Shaping a minibinder against a CHC2 zinc finger protein

Our target is a CHC2 zinc finger domain-containing protein from Lachnospiraceae.

Here is the target sequence: MSIFAKVKERVTAIDAFRYYGIAVNNKGMCCCPFHNDKHPSMKVDNRYHCFACGADGDVIDFVSNYFGLSIIDSVKKLNEDFFLGIEFGYDNGKTYR

And here is the starting binder: MSEEIERLLRELRPYLSRRSIRRLRRLFEEGGLSPQEAGEAFAEIVLDEDAFLSLPFEFWESIEKRFRRIIERIYEARRQ

Modelled complex:
């Protein structure tokens, strides 16, 4: 199982949205963080999809786009922030907050 | 175009109130919104539709793509 699959198995988009401070209501809707959204236009679950601007993806895509990180650095950030314990070898010593 | 719209609305009918279906139909028929504005209007219309919001994400994603495709065609047609 790839490291990408391991992260996606353990962290949903809704988990990450809430962890990084984006309010998701009890119906799985949020204001889209990728355009100036005045009311909830984005559905979030294991993935996200905005009806207004068309932004969509999985949890890794969210971190990549929200923080401006490469895909691999987004995986590393999720691994660290959610304490997933996924091994990258000893050269996986970078830390992002 | 009209047939695509009615097919989409028919597929949505079990999950939306009659009022929400009318609002969606009017959204397509008036056609004055940009794709982003139309998407915001759609989200607002369905925000309280628990049955629709409880559908599997893949179904929801499919509906949005069909909605967007229709809206983009309407918007482009008005620009010509």

Nothing here comes from an assay; every structure and every effect on binding is a model's prediction.

We begin with the replacement Glu64Asn in the binder's fifth helix. Glu64 hydrogen-bonds to the target's His49 and rests against both that residue and Phe51. The predicted outcome is a gain of affinity, so this design becomes the incumbent, the one to beat. Asparagine keeps the same contacts, which leaves the gain unexplained, though a shorter, uncharged amide may be easier to bury beside these rings.

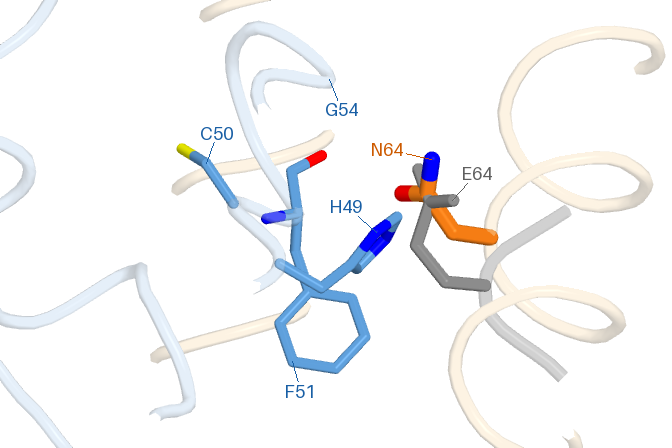
Glu64Asn beside the target's His49 and Phe51, with the old side chain in gray, the new one in orange and target residues in blue. In every panel, a dashed line is a polar contact in that particular model; some don't hold up in repeat predictions, and the text doesn't count them.

Next comes Leu53Ala, in the fourth helix. Leu53 lies against the target's Lys27, Met29 and Lys43, and its backbone hydrogen-bonds to Lys43. The model says this likely makes a looser binder than the incumbent. It can no longer place the binder with confidence. Presumably a methyl group cannot cover the methionine and the greasy lysine stems as leucine does.

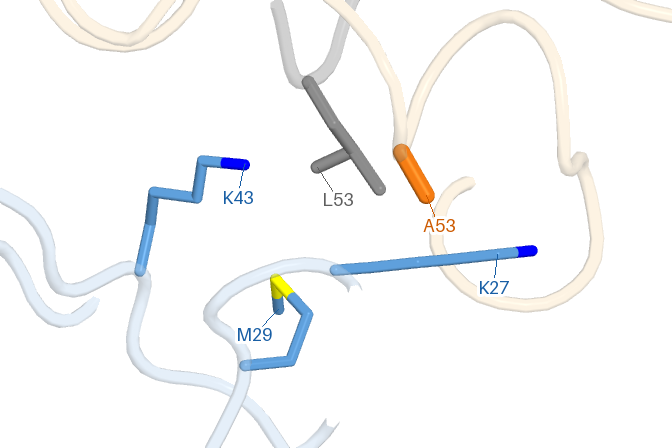
Leu53Ala with the target's Lys27, Met29 and Lys43.

Now we take Gly39Phe and Phe52Trp together. The binder's Gly39 only grazes the target's Phe51 and Ala52, while its Phe52 leans on Phe51. In the prediction, the pair appears to compromise binding. Trp52 reaches the target's Met29 as well, but Phe39 finds no lasting partner, the binder shifts, and its Gln36 leaves the target's His35 and Ala52. Added bulk may be responsible, though we cannot say at which position.

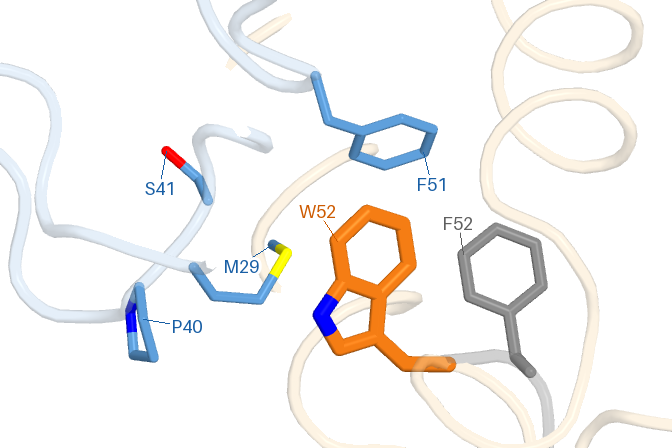
Phe52Trp, with the old binder overlaid on the new pose, near the target's Met29, Pro40, Ser41 and Phe51.

In Pro35Phe, the residue replaced is a third-helix proline that just brushes the target's Ala52. The predicted result is a loss of affinity, and no reliable binding arrangement emerges. So slight a contact explains little; proline may matter more for shaping the start of this helix.

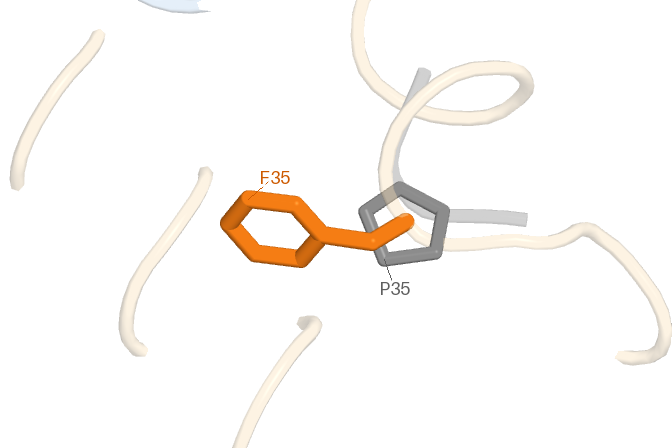
Pro35Phe, with no target residue near enough to be drawn.

We turn to Asp50His, in the fourth helix, where the aspartate forms a salt bridge with the target's Lys27. This is expected to leave the binder looser than the incumbent. His50 makes no consistent contact with the target. A largely neutral ring is probably a poor substitute for a negative charge facing a lysine.

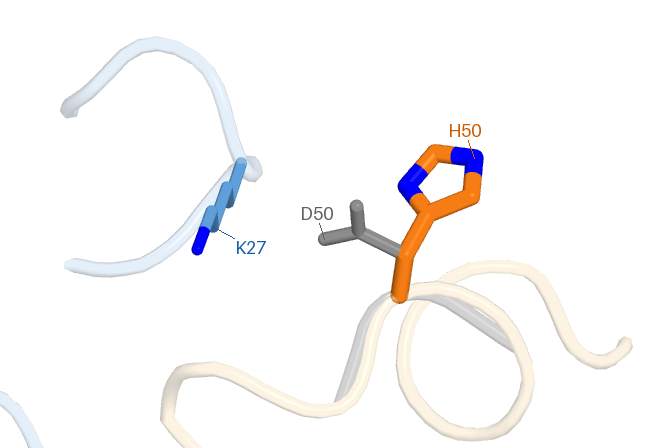
Asp50His and the target's Lys27.

Phe52Leu returns to the binder ring that leans on the target's Phe51, this time as a lone replacement. As modelled, it appears to weaken binding, and the binder's placement becomes uncertain. Leucine is hydrophobic too, so the position may need the size and flat face of phenylalanine.

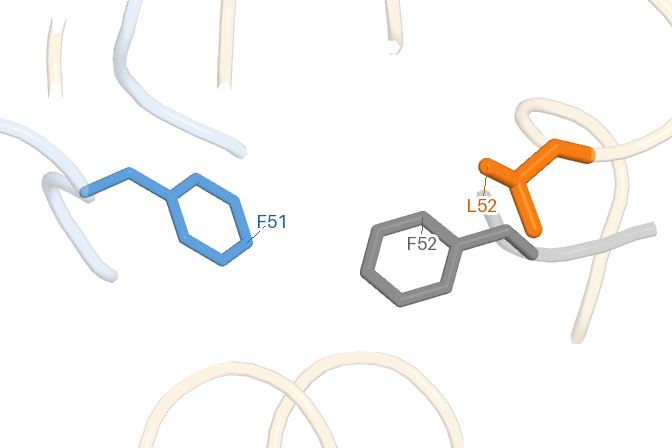
Phe52Leu and the target's Phe51.

The next trial is Asn64Trp. Our asparagine hydrogen-bonds to the target's His49 and sits against His49 and Phe51. The prediction is a drop in affinity. Tryptophan still touches both rings, reaches the target's Gly54 and bonds to the backbone of Phe51, but the hydrogen bond to His49 goes, as does the salt bridge between binder Asp48 and target Lys27. A compact polar group seems to suit this spot better than extra surface.

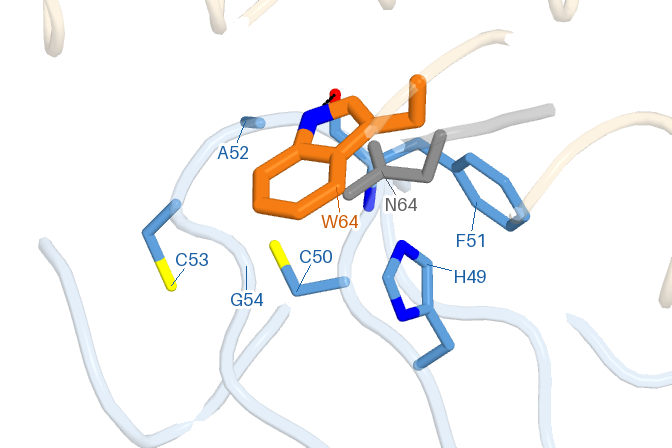
Asn64Trp beside target residues His49 through Gly54.

Asp48Gly removes that third-helix aspartate, the one paired with the target's Lys27. By the model's estimate it likely gives a tighter binder, and we carry it forward. Gly48 has no stable target contact, but the binder's Leu47 gains the target's Ser41 and Phe51, and its Ala43 gains Ala52, while a few other contacts fade. Perhaps glycine's flexibility near the end of the helix lets its neighbors settle better.

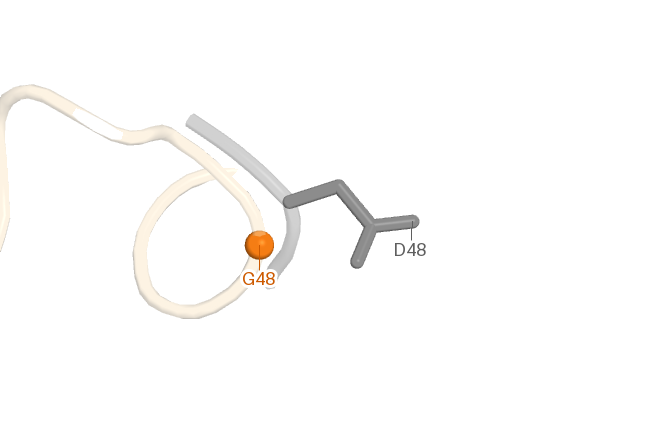
Asp48Gly, with the old binder overlaid on the new pose and no target residue close enough to show.

Now consider Phe52His. In the new incumbent, the binder's Phe52 touches the target's Met29 and Phe51. Computationally, the replacement appears to hurt binding. Histidine holds on to Phe51 but loses Met29, and the binder's Phe57 trades Phe51 for the target's Arg47. A smaller, more polar ring seems a poorer match for these hydrophobic surroundings.

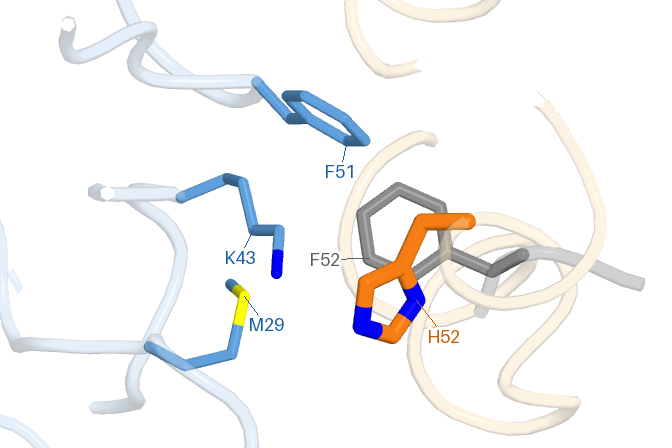
Phe52His with the target's Met29, Lys43 and Phe51.

Glu40Gly falls in the middle of the third helix, where the glutamate currently only skims the target's His35 and Ala52. The predicted outcome is a large loss of affinity, with no trustworthy placement of the binder. Such light contacts hardly account for that. Glycine in mid-helix is often destabilizing, so the damage may be to the binder's own structure.

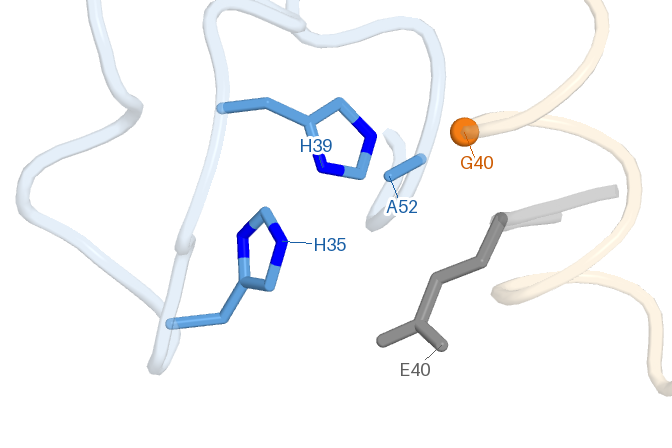
Glu40Gly near the target's His35, His39 and Ala52.

With Lys65Ala, we replace a fifth-helix lysine that rests on the target's His49 and forms a salt bridge with Asp56, although it also sits near the like charge of Arg47. The computed result is likely a looser binder. Ala65 keeps no regular contact with the target. Whatever relief comes from removing the repulsion apparently fails to repay the lost packing and charge pairing.

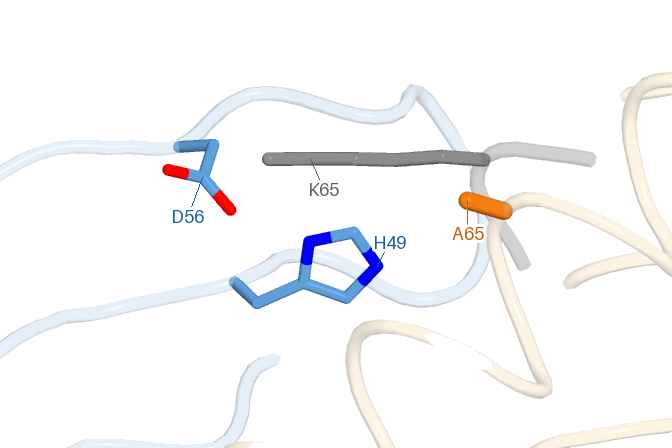
Lys65Ala with the target's His49 and Asp56.

Next is Gln36Ile, early in the third helix, where glutamine lies against the target's Cys53. In the model it appears to boost binding, and it joins the incumbent. Isoleucine covers the target's Ala52 as well as Cys53. The binder's Glu40 regains a hydrogen bond to His35, though its Leu47 lets go of Ser41 and Phe51. A branched hydrocarbon plausibly fits this small, nonpolar patch better than an amide.

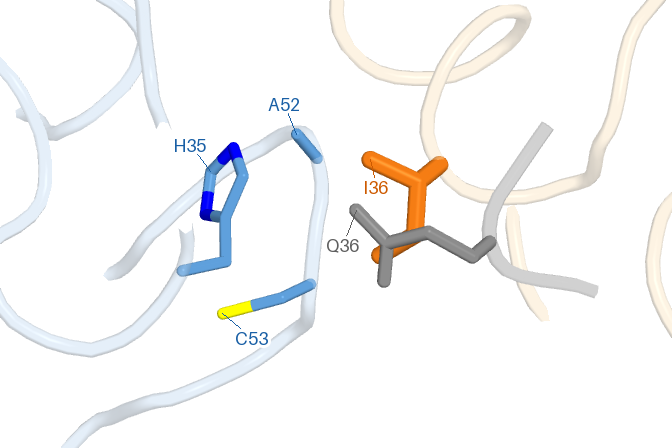
Gln36Ile with the target's His35, Ala52 and Cys53.

Glu37Ala and Glu61Val arrive together. The binder's Glu37 has no persistent target contact. Its Glu61 touches the target's His49 and pairs with Arg47, but lies close to the negative Asp56. We get a predicted gain of affinity, and both replacements stay. Ala37 still has no partner, and Val61 keeps only the packing on His49; the bridge from binder Lys65 to Asp56 also disappears. Relieving charge repulsion may outweigh the lost salt bridges, but we cannot credit either replacement alone.

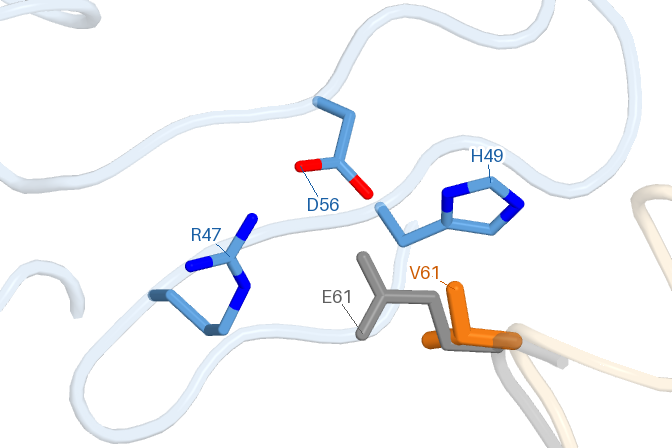
Glu61Val with the target's Arg47, His49 and Asp56.

Another pair is Asn64Gln with Arg68Trp, both in the fifth helix. Asn64 now hydrogen-bonds to the target's His49 and the backbone of Phe51, touching both residues. Arg68 bonds to the backbone of the target's Ala52 and Cys53 and lies along Cys53 and Gly54. The pair is predicted to make a far looser binder than the incumbent. Gln64 retains the His49 bond and the packing, but Trp68 merely grazes Ala52, and both positions lose their bonds to the target's backbone. That shared loss is a plausible cause, though the blame cannot be divided.

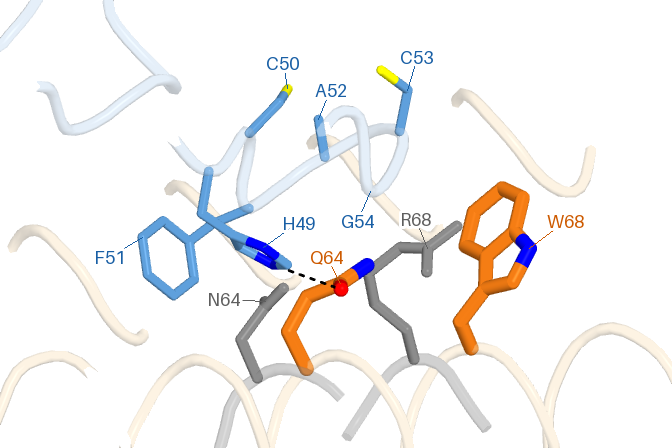
Asn64Gln and Arg68Trp beside target residues His49 through Gly54.

Phe57Trp enlarges a fifth-helix ring that nestles among the target's Lys43, Asp45, Arg47, Tyr48 and His49. According to the model, it appears to impair binding. Tryptophan loses Asp45 and finds no new partner, which suggests that phenylalanine already fills the available space.

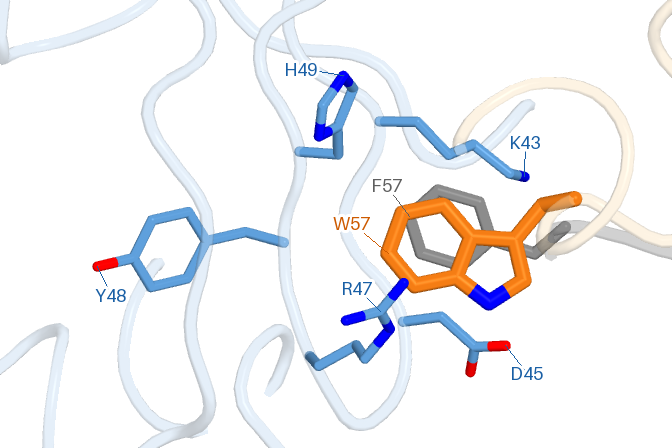
Phe57Trp among the target's Lys43, Asp45, Arg47, Tyr48 and His49.

Now we combine Pro35Leu and Phe52Met. The binder's Pro35 is barely in contact with the target's Ala52, while its Phe52 presses on Met29, Lys43 and Phe51. The predicted outcome is a steep fall in affinity. Leu35 stays just as marginal, Met52 has no dependable target contact, and binder Lys65 slips off His49. Both positions have already resisted other replacements, so either or both could be responsible.

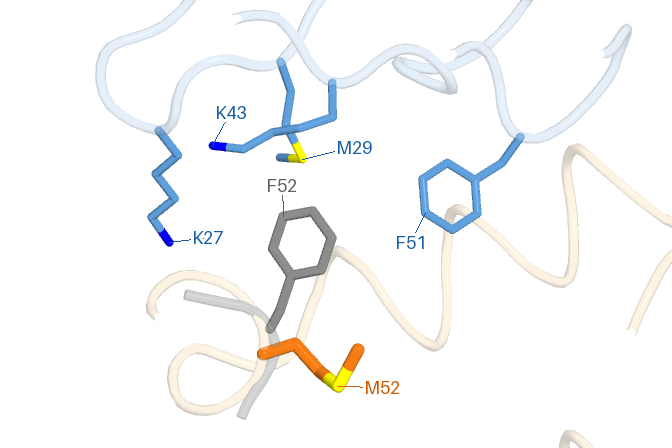
Phe52Met with the target's Lys27, Met29, Lys43 and Phe51.

In Glu40Phe, the outgoing glutamate hydrogen-bonds to the target's His35 while sitting near the like-charged Asp37. The model expects a looser binder than the incumbent. Phe40 settles on His35 and Ala52 and removes the repulsion, but the hydrogen bond goes, and binder Ile36 and Phe42 lose the target's Cys53 and Phe51, respectively. Despite new packing elsewhere, this position seems to prefer a helix-friendly polar residue.

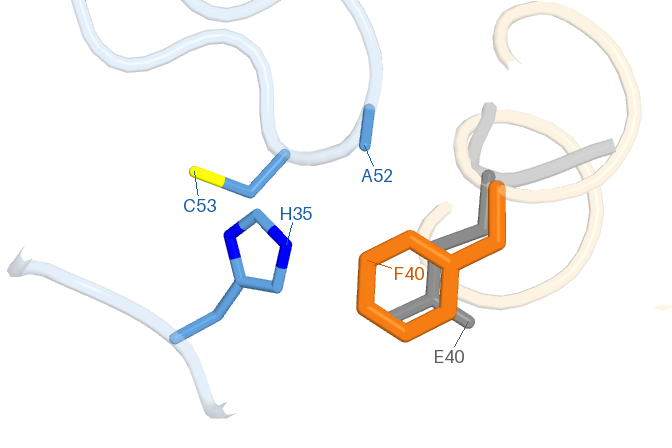
Glu40Phe, with the old binder overlaid on the new pose, near the target's His35, Ala52 and Cys53.

Glu58Gln neutralizes a fifth-helix glutamate that forms a salt bridge with the target's Arg47. Its computed effect on binding appears to be about neutral, and we keep the incumbent. Gln58 scarcely reaches the arginine. The bridge seems to contribute little, perhaps because water competes for both charges.

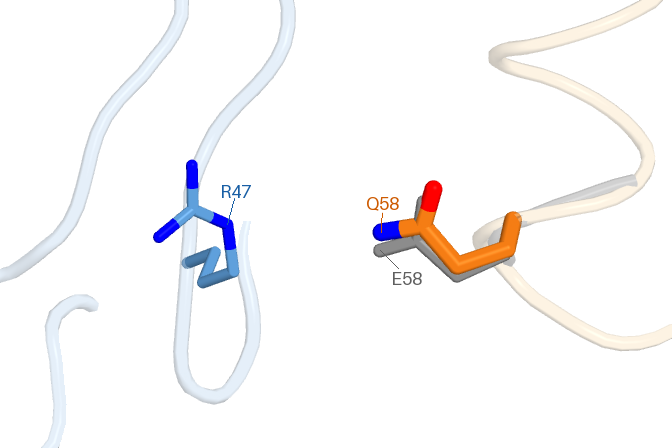
Glu58Gln and the target's Arg47.

Then we have Leu47Glu with Trp60Met. The binder's Leu47, in the third helix, touches the target's Lys27 and bonds to it through its backbone; Trp60, in the fifth, leans on Phe51. The prediction is a gain of affinity, and both are kept. Glu47 lies against the target's Pro40, and Met60 spans Lys43 and Phe51. Binder Val46 gains Phe51 and Asp50 recovers its bridge to Lys27, while Phe52 loses its target contacts. Flexible methionine and an added negative charge may suit this lysine-flanked surface, but their effects are not separated.

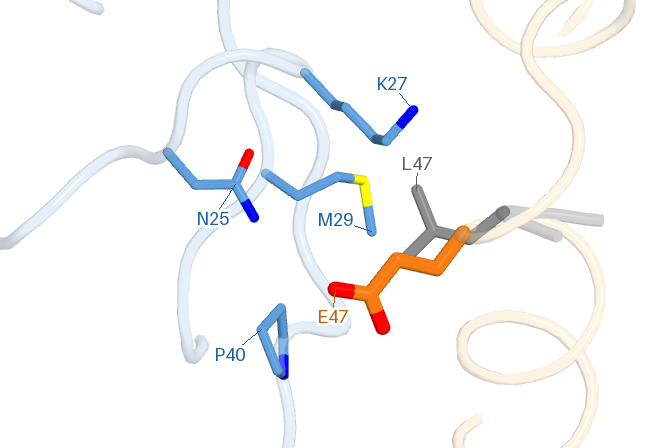
Leu47Glu with the target's Asn25, Lys27, Met29 and Pro40.

That design is our overall best, with a confidently modelled interface and far better predicted binding than the start. It carries Gln36Ile, Glu37Ala, Leu47Glu, Asp48Gly, Trp60Met, Glu61Val and Glu64Asn.

Its sequence is: MSEEIERLLRELRPYLSRRSIRRLRRLFEEGGLSPIAAGEAFAEIVEGEDAFLSLPFEFMVSINKRFRRIIERIYEARRQ

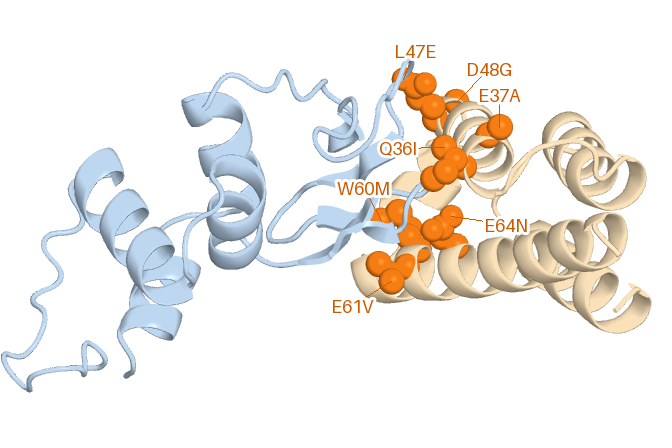
The whole final complex, with the target in pale blue, the binder in pale orange and side chains that differ from the start as orange spheres.

So what does this target want? The predictions favor a nonpolar cover over its Phe51, supplied by binder Phe42, Ala43, Val46 and Met60, with Val61 on the neighboring His49. They favor phenylalanine at binder position 57, against the target strand around Tyr48, leucine at 53 against the target's lysines, and a branched hydrophobe at 36 beside Cys53.

Among the binder's polar residues, they favor a short amide at 64 to bond with the target's His49 and the Phe51 backbone, glutamate at 40 facing His35, and aspartate at 50 facing Lys27. Arg68, which bonds to the target's backbone at Cys53, looks worth keeping, although it was never replaced alone. Salt bridges are not all equal: the one from binder position 58 seems optional, and the design improves in the model without those from 48 and 61.

Finally, the predictions argue against bulkier rings at binder positions 40, 57 and 64, against glycine at 40, and against trimming Leu53 or Lys65 to alanine. They also favor leaving the binder's Pro35 and Phe52 alone. Neither makes a firm target contact in the final design, yet every trial that replaces either one is predicted to bind more weakly.